# A nanobody on Acetobacteraceae dTMP kinase, read side chain by side chain

The target is dTMP kinase from Acetobacteraceae, possibly a single domain of it: MTKGLFVTLEGSEGVGKSTQLRLLQSALASLGHDVLTTREPGGSPGAEDLRQLLLFGKNPLSLRSEILTHFAARADHLDNMITPALARGQIVVCDRFTDSTMAYQGYGRAEGDPDVLDLIARLQNQLGQDPDVTFLLEAPRNVARLRLAARGAPVDRYEQSDE

The starting nanobody, with residues numbered straight along the chain as shown: QVQLVESGGGLVQAGASLRLSCAASGSIDDDYIVGIGWYRQAPGKQRELVAAIIVILGITNYADSVKGRFTISRDRAKNMVYLQMNSLKPEDTAVYYCNFLFILDSGEENSWGQGTQVTVSS

Nothing here has been tested at the bench: the structures and the effects on binding are all computed.

## CDR1, CDR2 and the far side of CDR3

The first variant carries two edits, V34M and I54P. It is expected to be a weaker binder than the parent sequence, which therefore stays as it is. In the parent, Val34 in CDR1 rests against the target's Ala27, while Ile54 in CDR2 rests against the target's Leu31 and His33. The variant has no reliable modelled placement, so its new contacts cannot be read. Proline restricts the backbone and methionine is longer than valine, so either edit could be to blame.

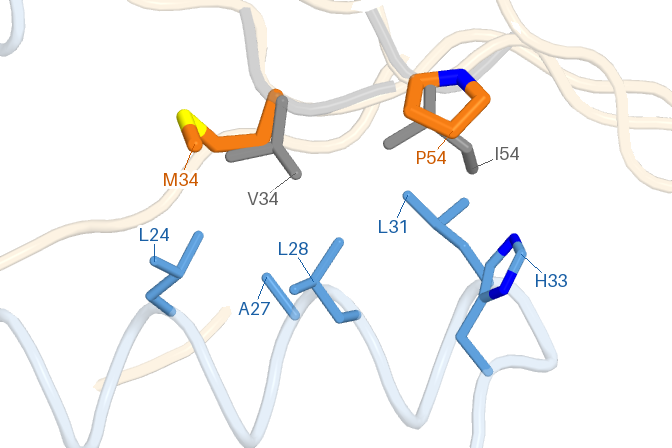
V34M and I54P, with the variant laid onto the earlier design's pose: old side chains gray, new ones orange, and the target's Leu24, Ala27, Leu28, Leu31 and His33 blue. Here and below, any dashes link polar atoms that lie close in one sampled model; the text goes by what most predictions agree on, which may be fewer bonds.

The next variant moves to CDR3 with a single edit, L104Y. It is predicted to be tolerated, with affinity essentially unchanged, and the parent sequence is kept. Leu104 only grazes the target's Leu23, and Tyr104 does little more, brushing Gln20 and Leu23. A side chain with so little to hold probably has little to lose.

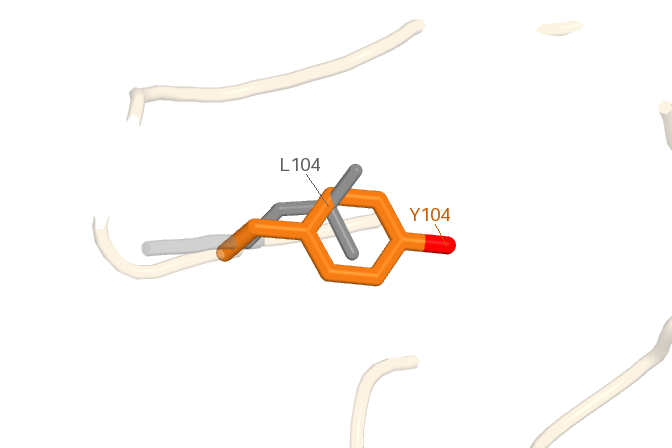
L104Y in close-up, with no target residue near enough to be drawn.

Back in CDR2, I54L stands alone. This variant comes out behind in the prediction, and the parent sequence holds. Ile54 sits on the target's Leu31 and His33; for Leu54 no trustworthy pose emerges. The two side chains are equally greasy and equal in size, so the likely difference is shape: isoleucine branches right beside the backbone, leucine one carbon further out.

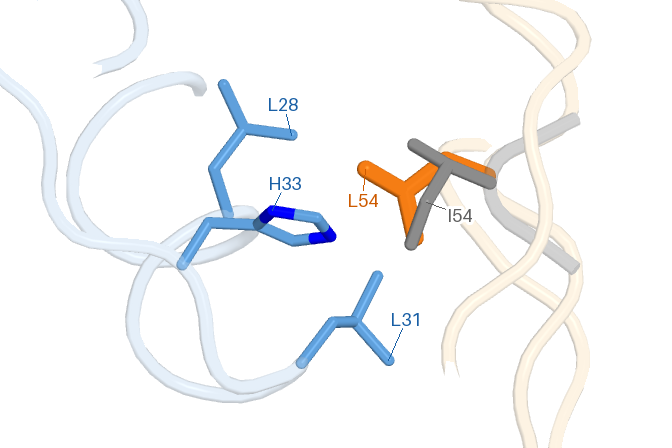
I54L in close-up, with the target's Leu28, Leu31 and His33.

## CDR2 over the strands, and its neighbors

L57S is another single edit in CDR2. Predicted affinity increases, and serine is carried forward into a new parent sequence. That is a surprise on contacts alone: Leu57 touches the target's Leu5, Leu28, Val133 and Phe135, and Ser57 keeps only Leu5. Around it, though, Ala52 now meets Leu31, Ile56 meets Val133, and Ile54 trades Leu31 for Leu28. Perhaps the smaller serine lets its neighbors settle better.

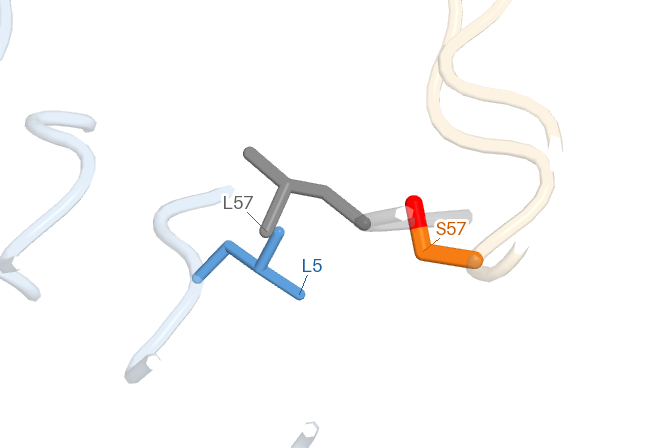
L57S in close-up, with the old binder laid onto the new pose and the target's Leu5.

Now I54L returns, this time with E108D in CDR3. The pair is predicted to be strongly damaging, so the parent sequence stays. Ile54 now touches the target's Leu28 and His33. Glu108 uses its side chain to hydrogen-bond both Ser26 and the backbone of Ala27. The variant's own contacts cannot be modelled with confidence. Aspartate keeps the charge but is one carbon shorter, so it may fall short of those partners; I54L already looks unfavorable by itself.

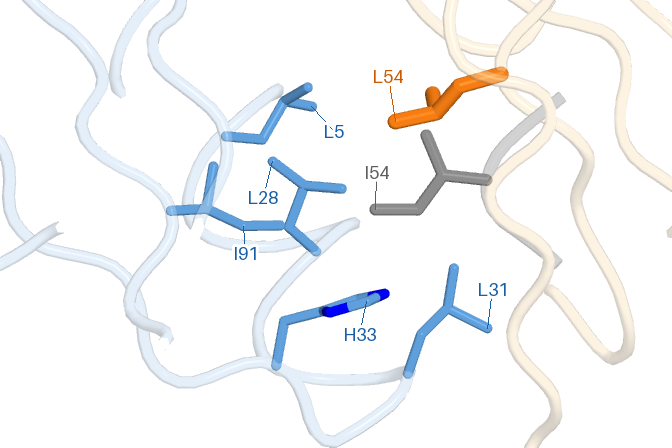
I54L in close-up, with the target's Leu5, Leu28, Leu31, His33 and Ile91.

Four edits arrive together in the following variant: A52N and I59T in CDR2, D105G and G107N in CDR3. Predicted affinity decreases sharply, and none of them is kept. Ala52 lies on the target's Leu31 and Ile59 on its Leu5, whereas Asp105 and Gly107 merely skim the surface. The variant's pose is too uncertain to interpret. Two greasy contacts become polar, which may be the larger cost, but the edits are not separated.

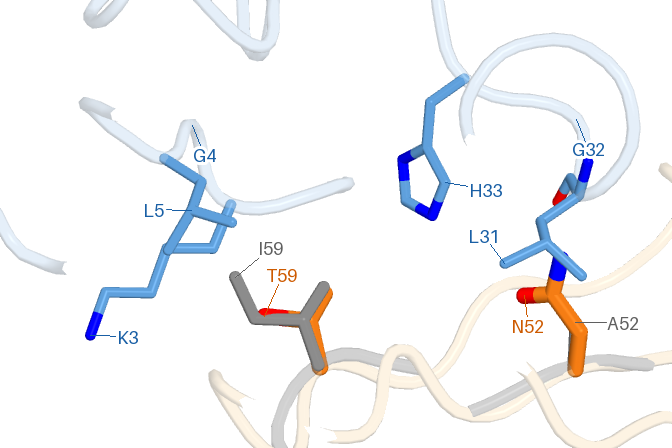
I59T and A52N, with the variant laid onto the earlier design's pose and the target's Lys3, Gly4, Leu5, Leu31, Gly32 and His33.

I54Y and N61Q, both in CDR2, make up the next variant. It is expected to be a much weaker binder, and the parent sequence is unchanged. Ile54 covers the target's Leu28 and His33; Asn61 reaches the backbone of Leu31 and Gly32 with side-chain hydrogen bonds and also lies against His33. No dependable pose shows what replaces this. Both new side chains are larger, so crowding is a fair guess, though not one that can be pinned on either edit.

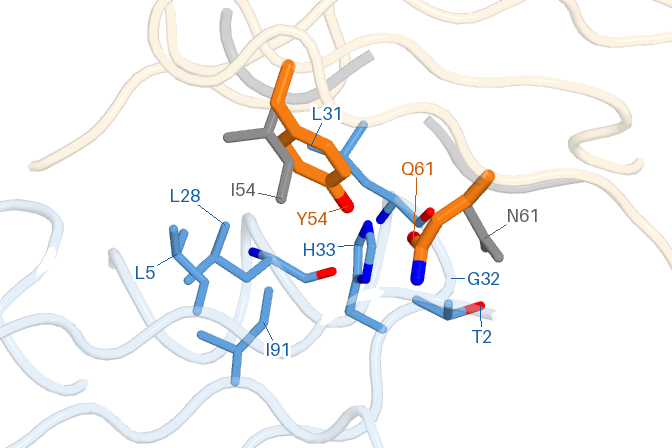
I54Y and N61Q, with the variant laid onto the earlier design's pose and target residues including Leu5, Leu28, Leu31, Gly32, His33 and Ile91.

I59D tests one CDR2 position in isolation. It is predicted to be severely damaging, and isoleucine remains. Ile59 sits on the target's Leu5, and the model finds no convincing arrangement for Asp59. Here the single edit carries the whole effect: a negative charge is probably a poor match for a greasy leucine.

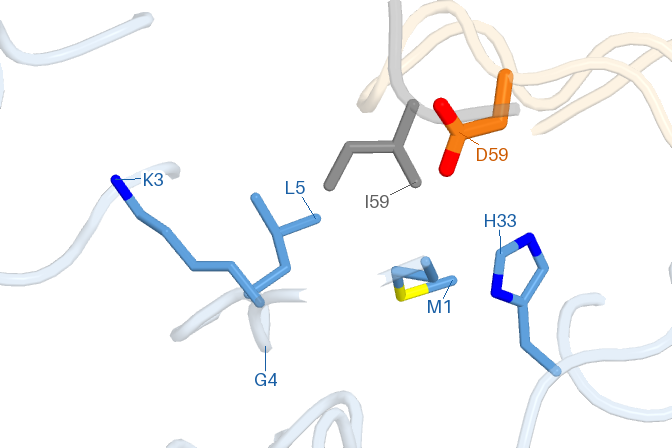
I59D in close-up, with the target's Met1, Lys3, Gly4, Leu5 and His33.

The same position changes again in I59L, now alongside G107R in CDR3. This variant comes out ahead in the prediction, and both edits enter the parent sequence. Leu59 keeps the target's Leu5 and adds His33. Arg107, like Gly107 before it, just skims Leu23. The visible gain is at 59, where the side chain stays greasy, but the arginine's share is unknown.

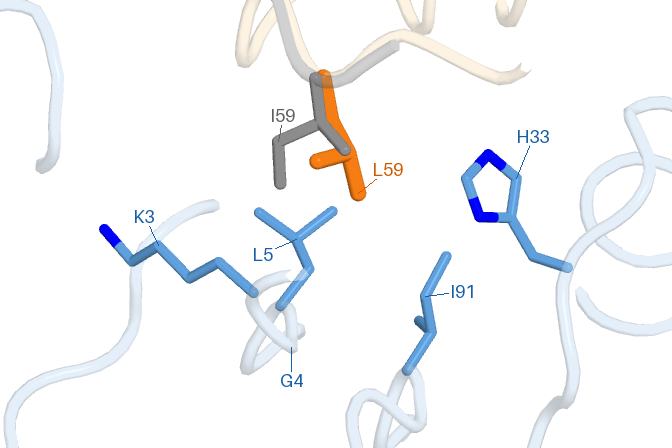
I59L in close-up, with the target's Lys3, Gly4, Leu5, His33 and Ile91.

## CDR3 on the Ala27 helix, CDR1 beside Arg145

Two CDR3 edits come next, L101F and L104I. Together they are predicted to be highly damaging, and the parent sequence stands. Leu101 nestles against the target's Ala27 and Leu31, while Leu104 has no lasting contact. The variant's pose is not reliable enough to show the new contacts. The bulkier aromatic ring at 101 may not fit, but the pairing leaves that unproven.

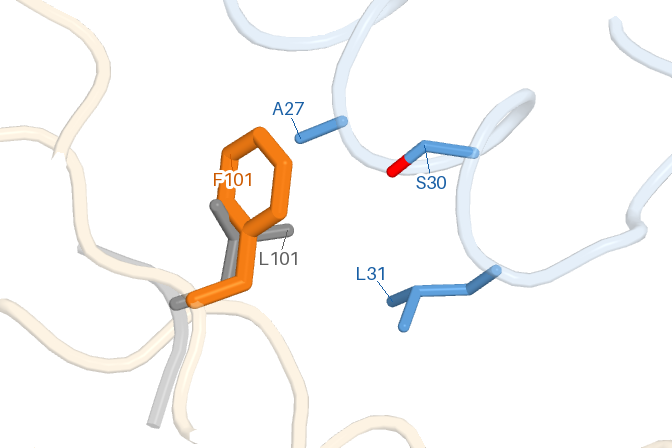
L101F in close-up, with the target's Ala27, Ser30 and Leu31.

A broader variant combines D31M in CDR1 with A52V, I56W and N61S in CDR2. It falls far behind in the prediction, and nothing is carried over. Asp31 forms a salt bridge with the target's Arg145, Ala52 meets Leu31, Ile56 meets Val133, Leu146 and Leu148, and Asn61 holds the backbone of Leu31 and Gly32. The new pose is unclear. Methionine has no charge to offer Arg145, which is one plausible loss among four.

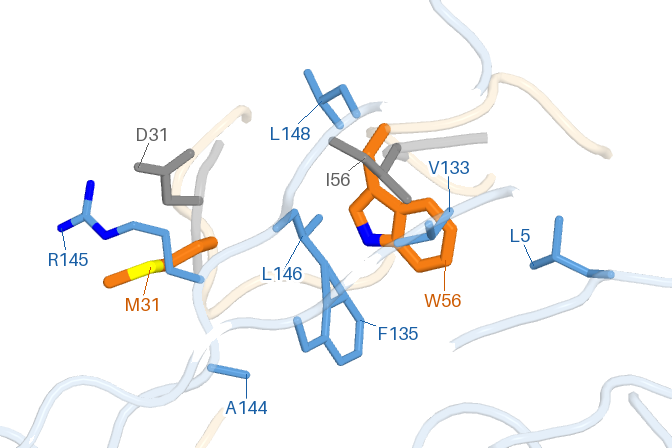
I56W and D31M, with the variant laid onto the earlier design's pose and target residues including Val133, Phe135, Arg145, Leu146 and Leu148.

The next variant pairs I33L in CDR1 with E108I in CDR3. It is expected to be a stronger binder, and both edits become part of the parent sequence. Ile33 barely reaches the target's Leu146, and Leu33 has no steady contact. Glu108 gives up its side-chain hydrogen bond to the backbone of Ala27; Ile108 instead spreads over Leu23, Ser26 and Ala27, even as Leu101 lets go of Leu31. A greasy side chain probably suits this largely greasy patch, though the two edits are not tested apart.

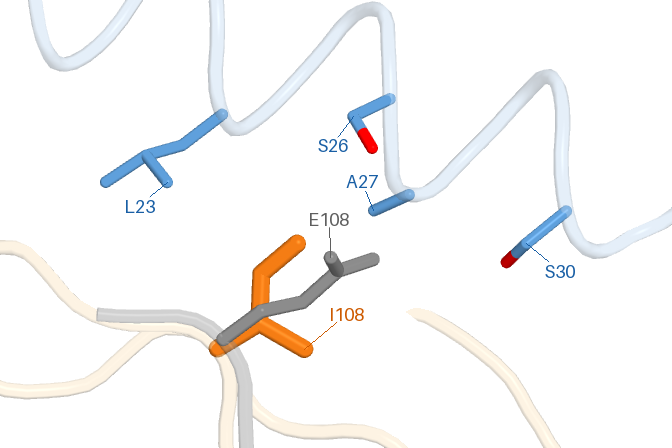
E108I in close-up, with the target's Leu23, Ser26, Ala27 and Ser30.

## CDR2 and CDR3 in combination

S57L restores the original leucine, together with R107E. Predicted affinity decreases, so Ser57 and Arg107 stay. Leu57 recovers the target's Leu5, Leu28, Val133 and Phe135 and adds Ile91, while position 107 still only brushes Leu23. The contacts do not explain the result. Arginine to glutamate reverses a charge, which could matter, but this variant cannot say.

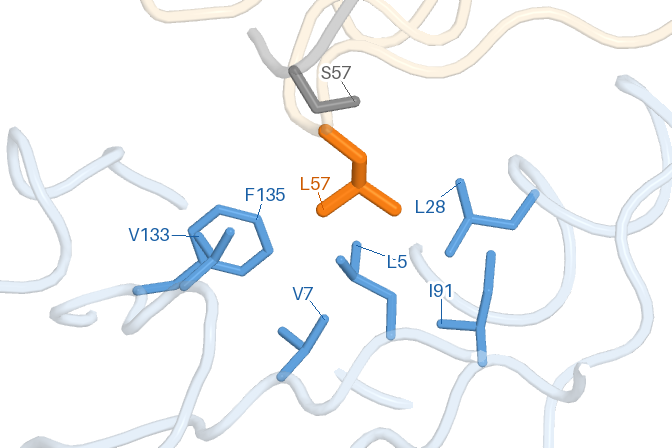
S57L in close-up, with the old binder laid onto the new pose and the target's Leu5, Val7, Leu28, Ile91, Val133 and Phe135.

I54V and S106D form the next pair. The variant is predicted to be about level with the parent sequence, which is retained. Val54 keeps the target's Leu28 but loses His33. Ser106 has a hydrogen bond to Gln20 that Asp106 gives up, while Leu59 picks up Ile91. Valine is smaller than isoleucine but just as greasy, which may be why the change costs so little.

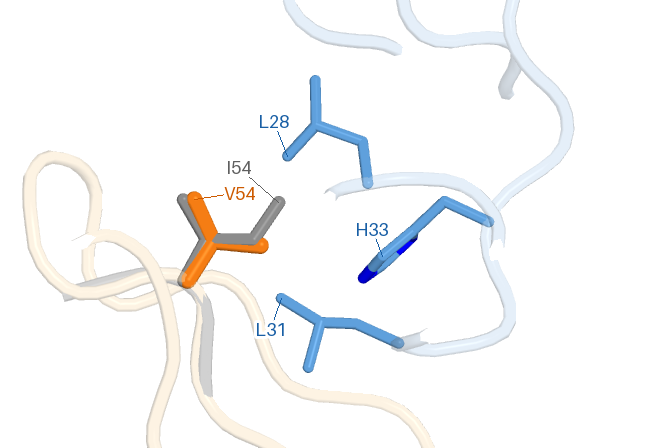
I54V in close-up, with the old binder laid onto the new pose and the target's Leu28, Leu31 and His33.

The same two edits, I54V and S106D, now travel with S57L and L104Y. Predicted affinity increases, and all four are carried forward. Val54 touches the target's Leu28 and Leu31, and Leu57 again covers Leu5, Leu28, Val133 and Phe135. The backbone of Tyr104 hydrogen-bonds Gln20 as Ser106's bond to it disappears. Since I54V and S106D together are roughly neutral, the gain seems to need S57L, L104Y or both, perhaps through the larger greasy surface at 57.

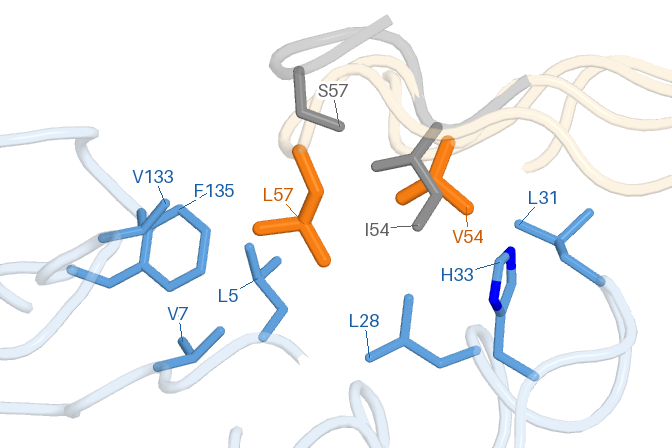
S57L and I54V in close-up, with the old binder laid onto the new pose and target residues including Leu5, Leu28, Leu31, Val133 and Phe135.

L57Y and N61L come as a pair in CDR2. They are predicted to be very damaging, and the parent sequence remains. Leu57 has its four greasy partners, and Asn61 its hydrogen bonds to the backbone of Leu31 and Gly32; no confident model shows what follows. Leucine at 61 cannot make those hydrogen bonds, a likely loss, while tyrosine's added bulk at 57 may also hurt.

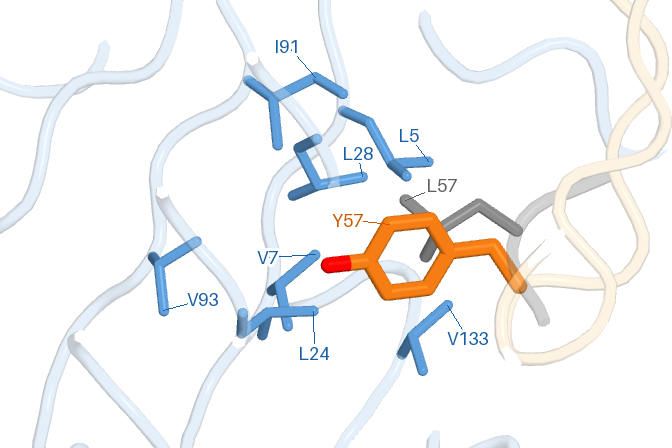
L57Y in close-up, with the target's Leu5, Val7, Leu24, Leu28, Ile91, Val93 and Val133.

The last variant joins L57E in CDR2 to L101Q in CDR3. It is expected to bind far more weakly, and neither edit is kept. Glu57 retains only the target's Leu5. Gln101 keeps Ala27 and gains a hydrogen bond to Ser30, but loses Leu31. A charge at 57 is probably costly among greasy neighbors, and the new hydrogen bond evidently does not make up the combined loss.

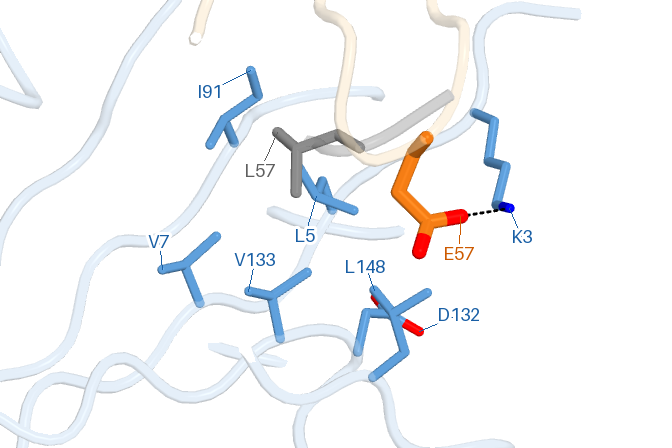
L57E in close-up, with target residues including Leu5, Val7, Ile91, Asp132, Val133 and Leu148.

The best design is therefore the parent sequence that enters this last comparison, predicted to bind far more strongly than the starting nanobody: QVQLVESGGGLVQAGASLRLSCAASGSIDDDYLVGIGWYRQAPGKQRELVAAIVVILGLTNYADSVKGRFTISRDRAKNMVYLQMNSLKPEDTAVYYCNFLFIYDDRIENSWGQGTQVTVSS

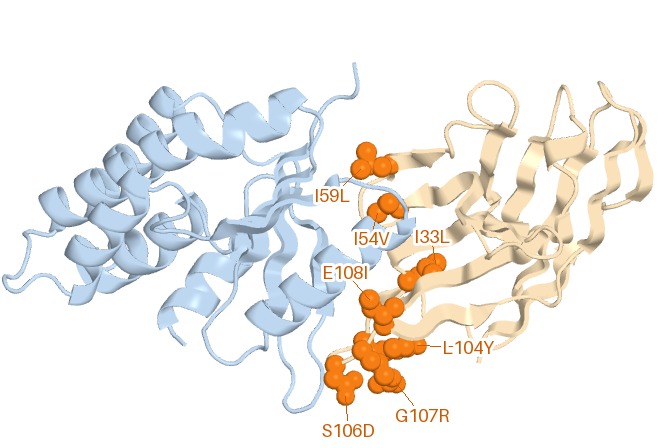
The whole final complex, with the target pale blue, the binder pale orange, and the side chains that differ from the start as orange spheres.

## What this target wants from a binder

The predictions favor a greasy CDR2 surface over the target's Leu5, Leu28, Leu31, Val133 and Phe135. Position 59 gives the clearest lesson: isoleucine and leucine both work, and aspartate alone is severely damaging. At 54, isoleucine or valine is favored over leucine; proline and tyrosine also look poor, though only in company. Position 57 depends on its surroundings. Serine helps in one background, leucine belongs to the best design, and tyrosine and glutamate appear only in pairs that fare badly.

Asn61 is best left alone. Its side chain holds the backbone of the target's Leu31 and Gly32, and every variant that replaces it does much worse, always with other edits present. Keeping small Ala52 and the acidic Asp31, which faces the target's Arg145, is also sensible, with the same reservation.

In CDR3, the predictions favor leucine at 101 and a greasy isoleucine at 108, against the target helix around Ala27. Ile103 sits there too, but is never varied. Position 104 is more forgiving: tyrosine is neutral alone and present in the best design. What to avoid, above all, is placing charge or polarity where the target offers only greasy side chains, or assuming that more contacts always mean stronger predicted binding.